# Fitting a nanobody to a TonB C-terminal domain

A threonine on a target loop faces two binding loops of the starting nanobody, CDR2 and CDR3. The target is a TonB C-terminal domain-containing protein from Rhodothermales, possibly just one domain of it.

Target sequence: MRPVLLALLFVPIVAAQTPSDPPPQADVEDDFWCYHEVQPDLVGGLAALQAAVAYPEDARAEGVEGQVIVQFLVEPDGSITEASVLRSPDERLSAAALHAVRQMTFTPGEQRGRPVVVRFAVPVTFRL

Starting nanobody: EVQLVESGGGLVQAGGSLRLSCVASGITISRFGFAWYRQPPGNERDWVATISPKKPNYADSVKGRFTVSRDNAKNTLYLQMNSLEPEDTATYYCWDVIRKIWGQGTLVTVSS

Modelled complex:
């Protein structure tokens, strides 16, 4: 059902196979065997994100619109850590977007059938 | 090995309430995220609510009427549904976020 990513990583699984672990585990990338990389997916999709977004009243009153890009790590248990704003038109929208994203749950990314930490980013759109 | 079994569905009149249960086996529910979905007759499966260790999240169509909770001692998830409307008629499923396992579903019919 999902598209299979073309990244073929043959490196044997090293104990630290996540981007948030101690110094980058480049050894995750060097291997000879094929595996399927599964990307995280947002539980409830856009509906879940929209339901969690609270448009700041002062920003709404001023007609401030735009898109906030939030990046984060999706943990093996589907939770989110290290959420931060990459791009935003307004800091009030940034705060609202961070609050909404932190409430989200993702299906975890997978490597060789095992949940792994994955860096991910989503746009949070504020439109009147 | 991991199983989710929903129960508590049935026929209820509009304005009524119903509590669905989802009993989990093969996993401990306290540490993981789960979701409730529903499939109205002849339609696609729609997201209803997510329950995680942090804060529950609800679809706009059910916010304020439905509440998710868990009883860790019984390894059971709940969906409390109040102020039911005919549009809430659907088969309700619980879903394990990590293992992507669905329950078998329980039918809720809300009569006008």
């Amino acid at each position: 059902m999902r598209p299979v990513l073309l990244a073929l990583l043959f490196v044997p699984i090293v104990a630290a196979q996540t981007p948030s672990d101690p110094p980058p585990q480049a050894d995750v990338e060097d291997d000879f065997w094929c595996y399927h990389e599964v990307q995280p997916d947002l539980v409830g999709g856009l509906a879940a994100l929209q339901a969690a977004v609270a448009y700041p009243e002062d920003a709404r009153a001023e007609g401030v619109e735009g898109q906030v890009i939030v990046q984060f790590l999706v943990e093996p248990d589907g939770s989110i850590t290290e959420a931060s704003v990459l791009r935003s038109p307004d800091e009030r929208l940034s705060a609202a977007a961070l609050h909404a994203v932190r409430q989200m749950t993702f299906t975890p990314g997978e490597q060789r059938g095992r949940p792994v930490v994955v860096r991910f980013a989503v746009p949070v759109t504020f439109r009147l | 090995e991991v199983q989710l079994v929903e129960s508590g569905g049935g026929l209820v009149q509009a304005g009524g309430s119903l509590r669905l249960s989802c009993v989990a086996s093969g996993i401990t529910i306290s540490r993981f995220g789960f979701a409730w979905y529903r499939q109205p007759p002849g339609n696609e499966r729609d997201w209803v609510a997510t329950i995680s260790p942090k804060k529950p999240n609800y679809a706009d169509s059910v916010k304020g009427r439905f509440t998710v909770s868990r009883d860790n001692a019984k390894n059971t998830l709940y969906l409390q549904m109040n102020s039911l409307e005919p549009e809430d008629t659907a088969t309700y499923y619980c879903w394990d976020v990590i293992r992507k396992i669905w329950g078998q579903g329980t039918l809720v019919t809300v009569s006008s």

Every structure and every change in binding described here is computed, not measured. Numbering runs sequentially along each chain, without an antibody scheme. Residues belong to the nanobody unless marked as the target's. Each trial modifies the incumbent, the best design so far, and is compared with it.

## CDR2 and CDR3 at the loop and helix

Problem: In CDR2, Thr50 rests against target Thr105, and Asn57 hydrogen-bonds to the backbone of target Ala48. Predicted gain, loss or no change from Thr50→Ser + Asn57→Asp?

Solution: A large loss, with no reliable bound arrangement. Serine removes a methyl group and aspartate replaces a hydrogen-bond donor with a charge; either could be responsible.

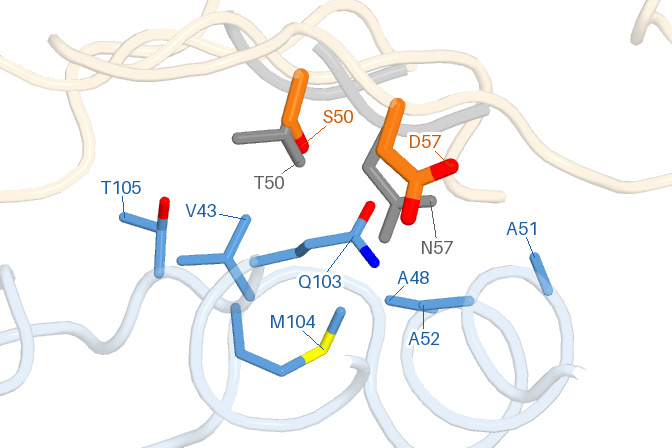
Thr50→Ser + Asn57→Asp overlaid on the earlier pose near target Ala48 and Thr105, with old side chains gray, new ones orange and target residues blue. Here and below, any dashes link polar atoms that lie close in one sampled model; the description keeps to bonds found in a majority of the models.

Problem: Trp95 in CDR3 lies against target Val43 and Thr107. Evaluate Trp95→Leu: a better, worse or equivalent predicted binder?

Solution: Far worse, and its placement becomes uncertain. Leucine is also hydrophobic, but probably cannot cover the same surface as the broad indole ring.

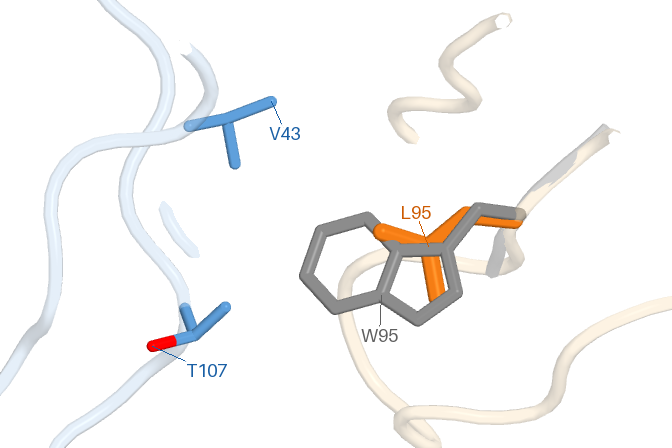
Trp95→Leu beside target Val43 and Thr107.

Problem: Ile98 in CDR3 contacts target Asp77 and Pro108. Does Ile98→Leu reduce predicted affinity?

Solution: No, it leaves it about the same. Leucine keeps only the Pro108 contact, which may be enough. Ile98 stays.

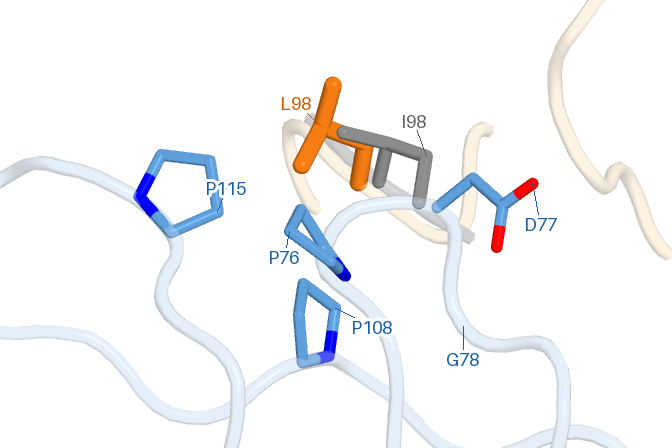
Ile98→Leu near target Asp77 and Pro108.

Problem: Lys100 in CDR3 leans on target Thr107 and forms a salt bridge with target Glu110. What is the predicted effect of Lys100→Tyr?

Solution: A large loss, leaving no dependable pose. Tyrosine lacks both the positive charge and the slender, flexible chain, and either may matter.

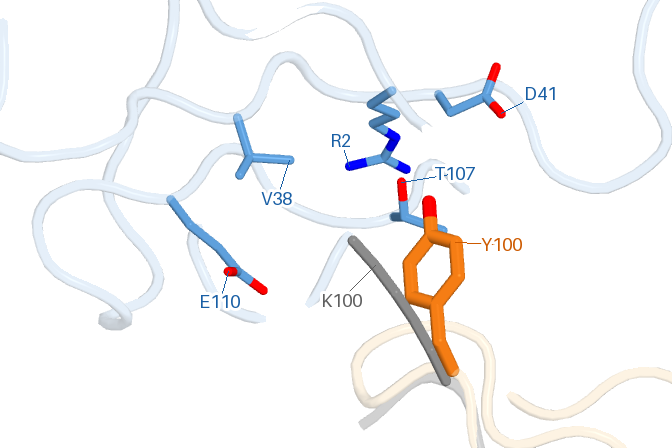
Lys100→Tyr overlaid on the earlier pose near target Thr107 and Glu110.

## CDR1 and CDR2 around the target threonine

Problem: Gly33 in CDR1 makes no steady target contact. Is Gly33→Ser expected to bind better, worse or equivalently?

Solution: Better, and it becomes the incumbent. Serine just grazes target Thr105. It may fill a small gap or steady the backbone, since so light a contact explains little.

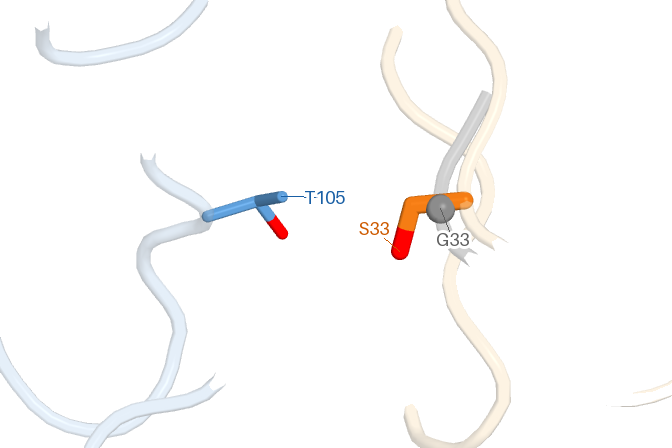
Gly33→Ser beside target Thr105.

Problem: Asn57 now brushes target Ala48, Ala51 and Met104, while its CDR2 neighbor Tyr58 brushes target Ala51. Does Asn57→Tyr + Tyr58→Trp lower predicted affinity?

Solution: Yes, greatly, and no convincing complex emerges. Two enlarged side chains may crowd the target helix, though their effects cannot be separated here.

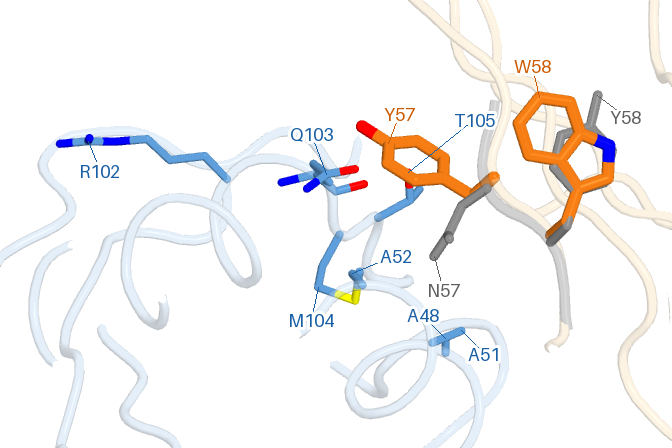
Asn57→Tyr + Tyr58→Trp overlaid on the earlier pose near target Ala48, Ala51 and Met104.

Problem: In CDR2, Ser52 lightly touches target Thr105, and Lys55 lightly touches target Gln103. Predicted gain, loss or no change from Ser52→Asn + Lys55→Asn?

Solution: Gain, and both join the incumbent. Asn52 hydrogen-bonds to target Thr105, and Asn55 to the backbone of target Gln103. The amides seem well matched to these polar groups, though neither earns the credit alone.

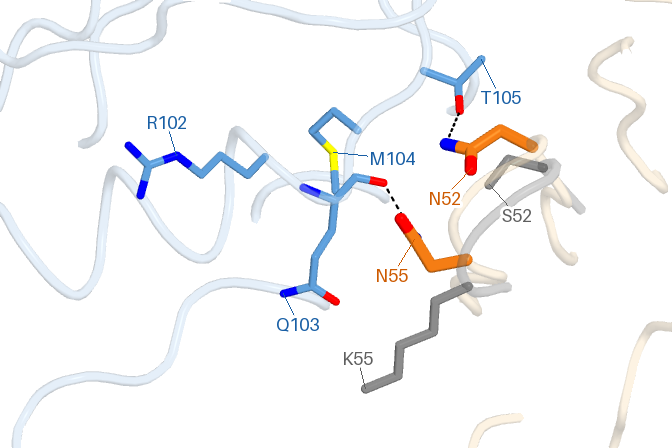
Ser52→Asn + Lys55→Asn beside target Gln103 and Thr105.

## CDR3 packing and the CDR2 flank

Problem: Pro53 in CDR2 has no lasting target contact, while Ile98 meets target Asp77 and Pro108. Evaluate Pro53→Leu + Ile98→Val: better, worse or equivalent in the prediction?

Solution: Better, and both are carried forward. Leu53 also stays clear of the target, and Val98 keeps both of isoleucine's partners. The contacts do not explain the gain or show which substitution supplies it.

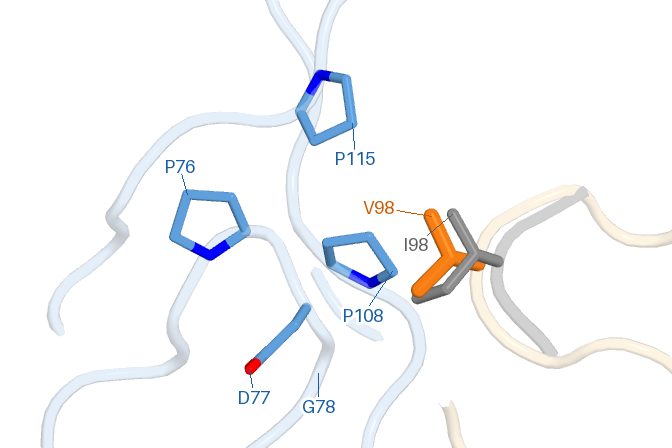
Ile98→Val near target Asp77 and Pro108.

Problem: Val97 in CDR3 nestles against target Val43, Thr105 and Thr107. Does Val97→Ser reduce predicted affinity?

Solution: Yes, sharply. Serine only skims target Val43, Thr107 and Pro108. Elsewhere, Asn55 loses its hydrogen bond and Asp60 leaves target Ala51, although some new contacts appear. A small polar side chain probably leaves this patch poorly filled.

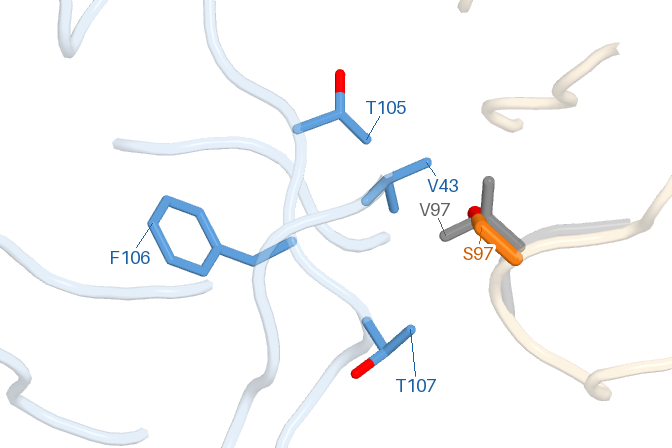
Val97→Ser near target Val43, Thr105 and Thr107.

Problem: Asn57 sits loosely by target Ala48, Gln103 and Met104. Is Asn57→Tyr alone a predicted gain, a loss or no change?

Solution: Loss. Yet tyrosine presses against all three and hydrogen-bonds to the backbone of target Val43 and Thr105. These added contacts do not explain the result; accommodating the ring may carry a cost.

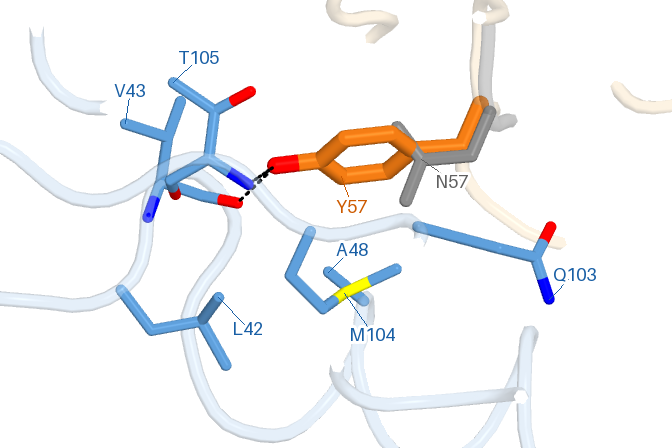
Asn57→Tyr among target Val43, Ala48, Gln103, Met104 and Thr105.

Problem: Tyr58 makes only glancing contact with target Ala51. Does Tyr58→Phe give a better, worse or equivalent modelled binder?

Solution: Equivalent, so Tyr58 stays. Phenylalanine keeps the light contact, and Asn57 gains a hydrogen bond to the backbone of target Gln103. The hydroxyl appears dispensable.

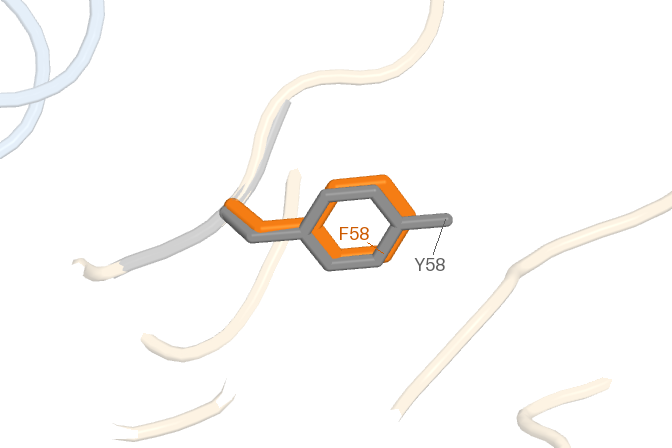
Tyr58→Phe, with no target residue close enough to be drawn.

Problem: Thr50 rests on target Val43 and Thr105, and Asn57 remains near target Ala48, Gln103 and Met104. Does Thr50→Ile + Asn57→Pro weaken predicted binding?

Solution: Yes, severely, with no trustworthy pose. Isoleucine adds bulk and removes a hydroxyl, while proline constrains the backbone. Either could disturb CDR2.

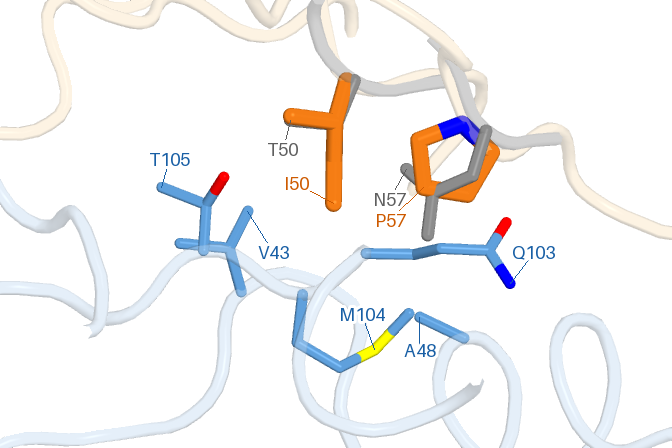
Thr50→Ile + Asn57→Pro overlaid on the earlier pose near target Val43, Ala48 and Thr105.

Problem: Asn55 lies against target Gln103 and bonds to its backbone; Val97 covers target Val43, Thr105 and Thr107. Predicted gain, loss or no change from Asn55→Leu + Val97→Pro?

Solution: Essentially no change, so neither is kept. Leu55 lies along target His99, Arg102 and Gln103, while Pro97 retains only target Val43. Asn52 loses its hydrogen bond, but Tyr37 gains one to the backbone of target Gly44, among other shifts. New contacts may offset the lost ones.

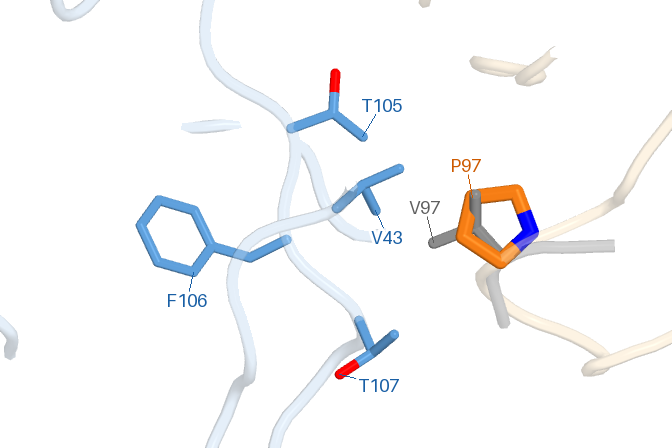
Val97→Pro near target Val43, Thr105 and Thr107.

## CDR3 and its CDR1 and CDR2 partners

Problem: Val97 contacts those same three target residues, and Val98 contacts target Asp77 and Pro108. Evaluate Val97→Ile + Val98→Ala: better, worse or equivalent predicted binding?

Solution: Worse. Ile97 keeps valine's partners, but Ala98 loses target Pro108. Thr50 also leaves target Thr105, and Asn55 loses its hydrogen bond. Alanine may be too short, or isoleucine may nudge the interface apart.

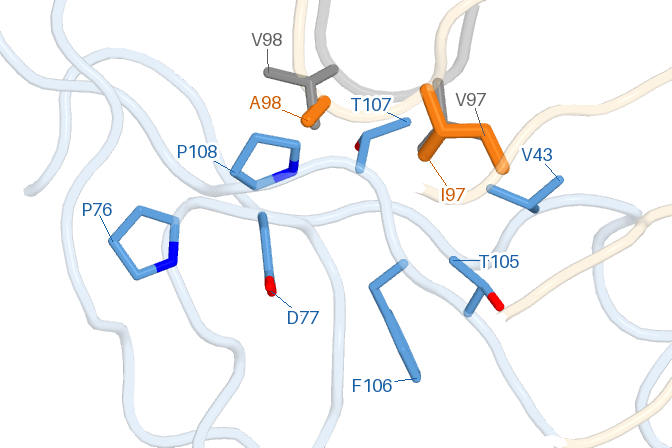
Val97→Ile + Val98→Ala near target Val43, Asp77, Thr105, Thr107 and Pro108.

Problem: Asn57 grazes target Ala48, Gln103 and Met104, while Val98 sits against target Asp77 and Pro108. Does Asn57→Asp + Val98→Arg reduce expected affinity?

Solution: Yes, greatly, and the binding arrangement is left in doubt. Both introduce charges, which can be costly to shield from water.

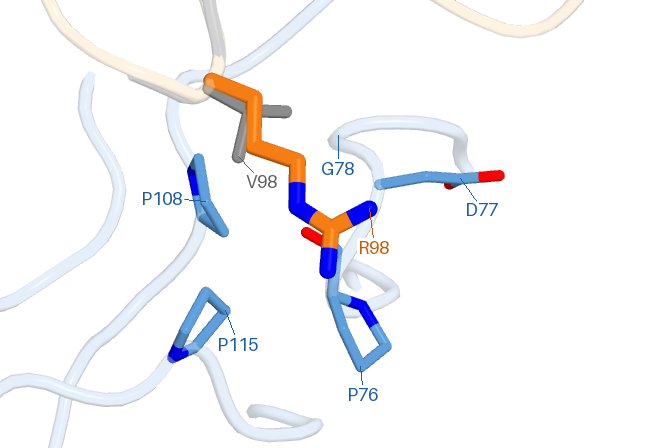
Val98→Arg overlaid on the earlier pose near target Asp77 and Pro108.

Problem: Arg31 in CDR1 has no steady target partner, whereas Val98 has target Asp77 and Pro108. What change in binding is predicted for Arg31→Lys + Val98→Arg?

Solution: A loss. Lys31 makes no steady contact either. Arg98 only brushes target Pro76, Pro108 and Pro115, forming no salt bridge with target Asp77. Lost packing is the likelier cause, though it is not isolated.

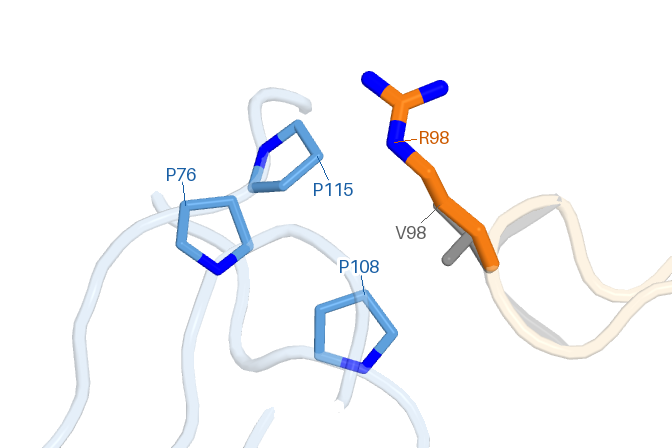
Val98→Arg near target Pro76, Pro108 and Pro115, with the old binder overlaid on the new pose.

Problem: Ser33 skims target Thr105, and Lys100 now rests on target Thr107 without its earlier salt bridge. Is Ser33→Arg + Lys100→Met predicted to be better, worse or equivalent?

Solution: Far worse, with no settled placement. Arginine may overfill the space at 33, or lysine's charge may still matter.

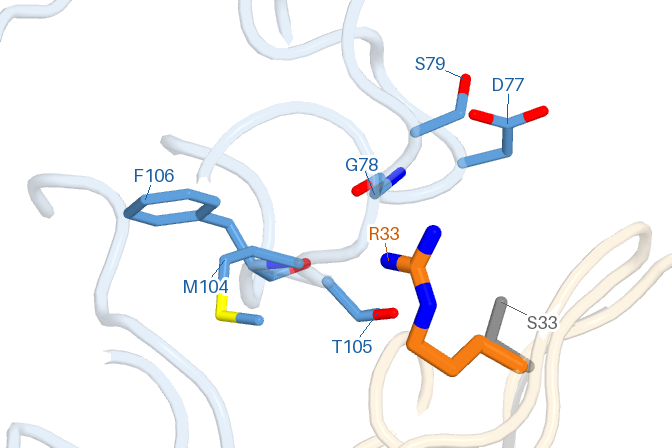
Ser33→Arg overlaid on the earlier pose near target Met104, Thr105 and Phe106.

Problem: Val98 touches target Asp77 and Pro108, and Lys100 touches target Thr107. Does Val98→Phe + Lys100→Thr lower computed affinity?

Solution: Yes, by a wide margin, and no reliable complex is modelled. The ring may be too bulky, while threonine lacks lysine's reach and charge.

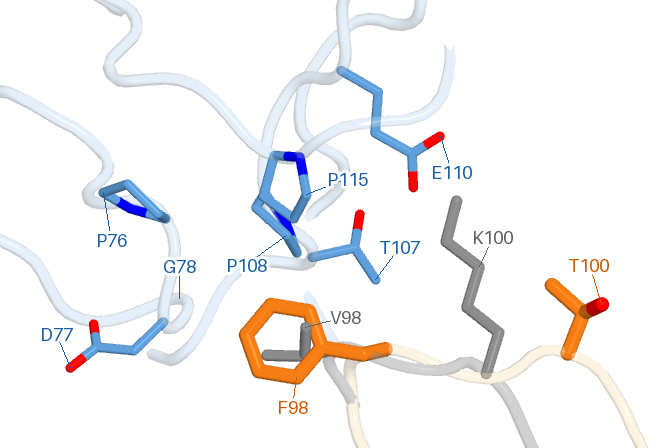
Val98→Phe + Lys100→Thr overlaid on the earlier pose near target Asp77, Thr107, Pro108 and Glu110.

## The whole interface

The best design carries Gly33→Ser + Ser52→Asn + Pro53→Leu + Lys55→Asn + Ile98→Val. It is predicted to bind far better than the start, with a confidently modelled interface.

Final nanobody: EVQLVESGGGLVQAGGSLRLSCVASGITISRFSFAWYRQPPGNERDWVATINLKNPNYADSVKGRFTVSRDNAKNTLYLQMNSLEPEDTATYYCWDVVRKIWGQGTLVTVSS

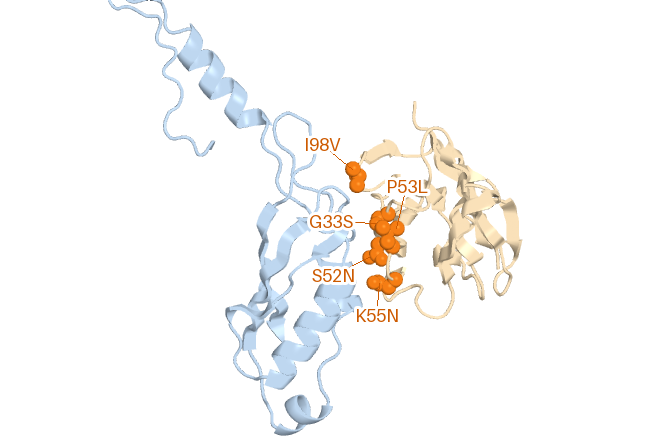
The final complex, with the target pale blue, the nanobody pale orange and side chains that differ from the start as orange spheres.

The predictions favor nonpolar cover for target Val43, Thr105 and Thr107, supplied by a broad Trp95 and a compact Val97. They favor a medium aliphatic residue at 98 against target Pro108, and lysine at 100, where every replacement occurs in a much poorer design.

Around target Gln103 and Thr105, they favor modest polar side chains: Ser33, the retained Thr50, and the Asn52 and Asn55 pair, although Leu55 is tolerated alongside Pro97. Framework residues Trp47, Asp60 and Lys63 hold the target helix around Ala47 to Ala51, and Lys54 bonds to the backbone of target Arg102; none of these is varied.

The predictions disfavor leucine at 95, serine at 97 and tyrosine at 57 or 100. On the weaker evidence of paired substitutions, they also disfavor aspartate or proline at 57, arginine at 33, and alanine, arginine or phenylalanine at 98.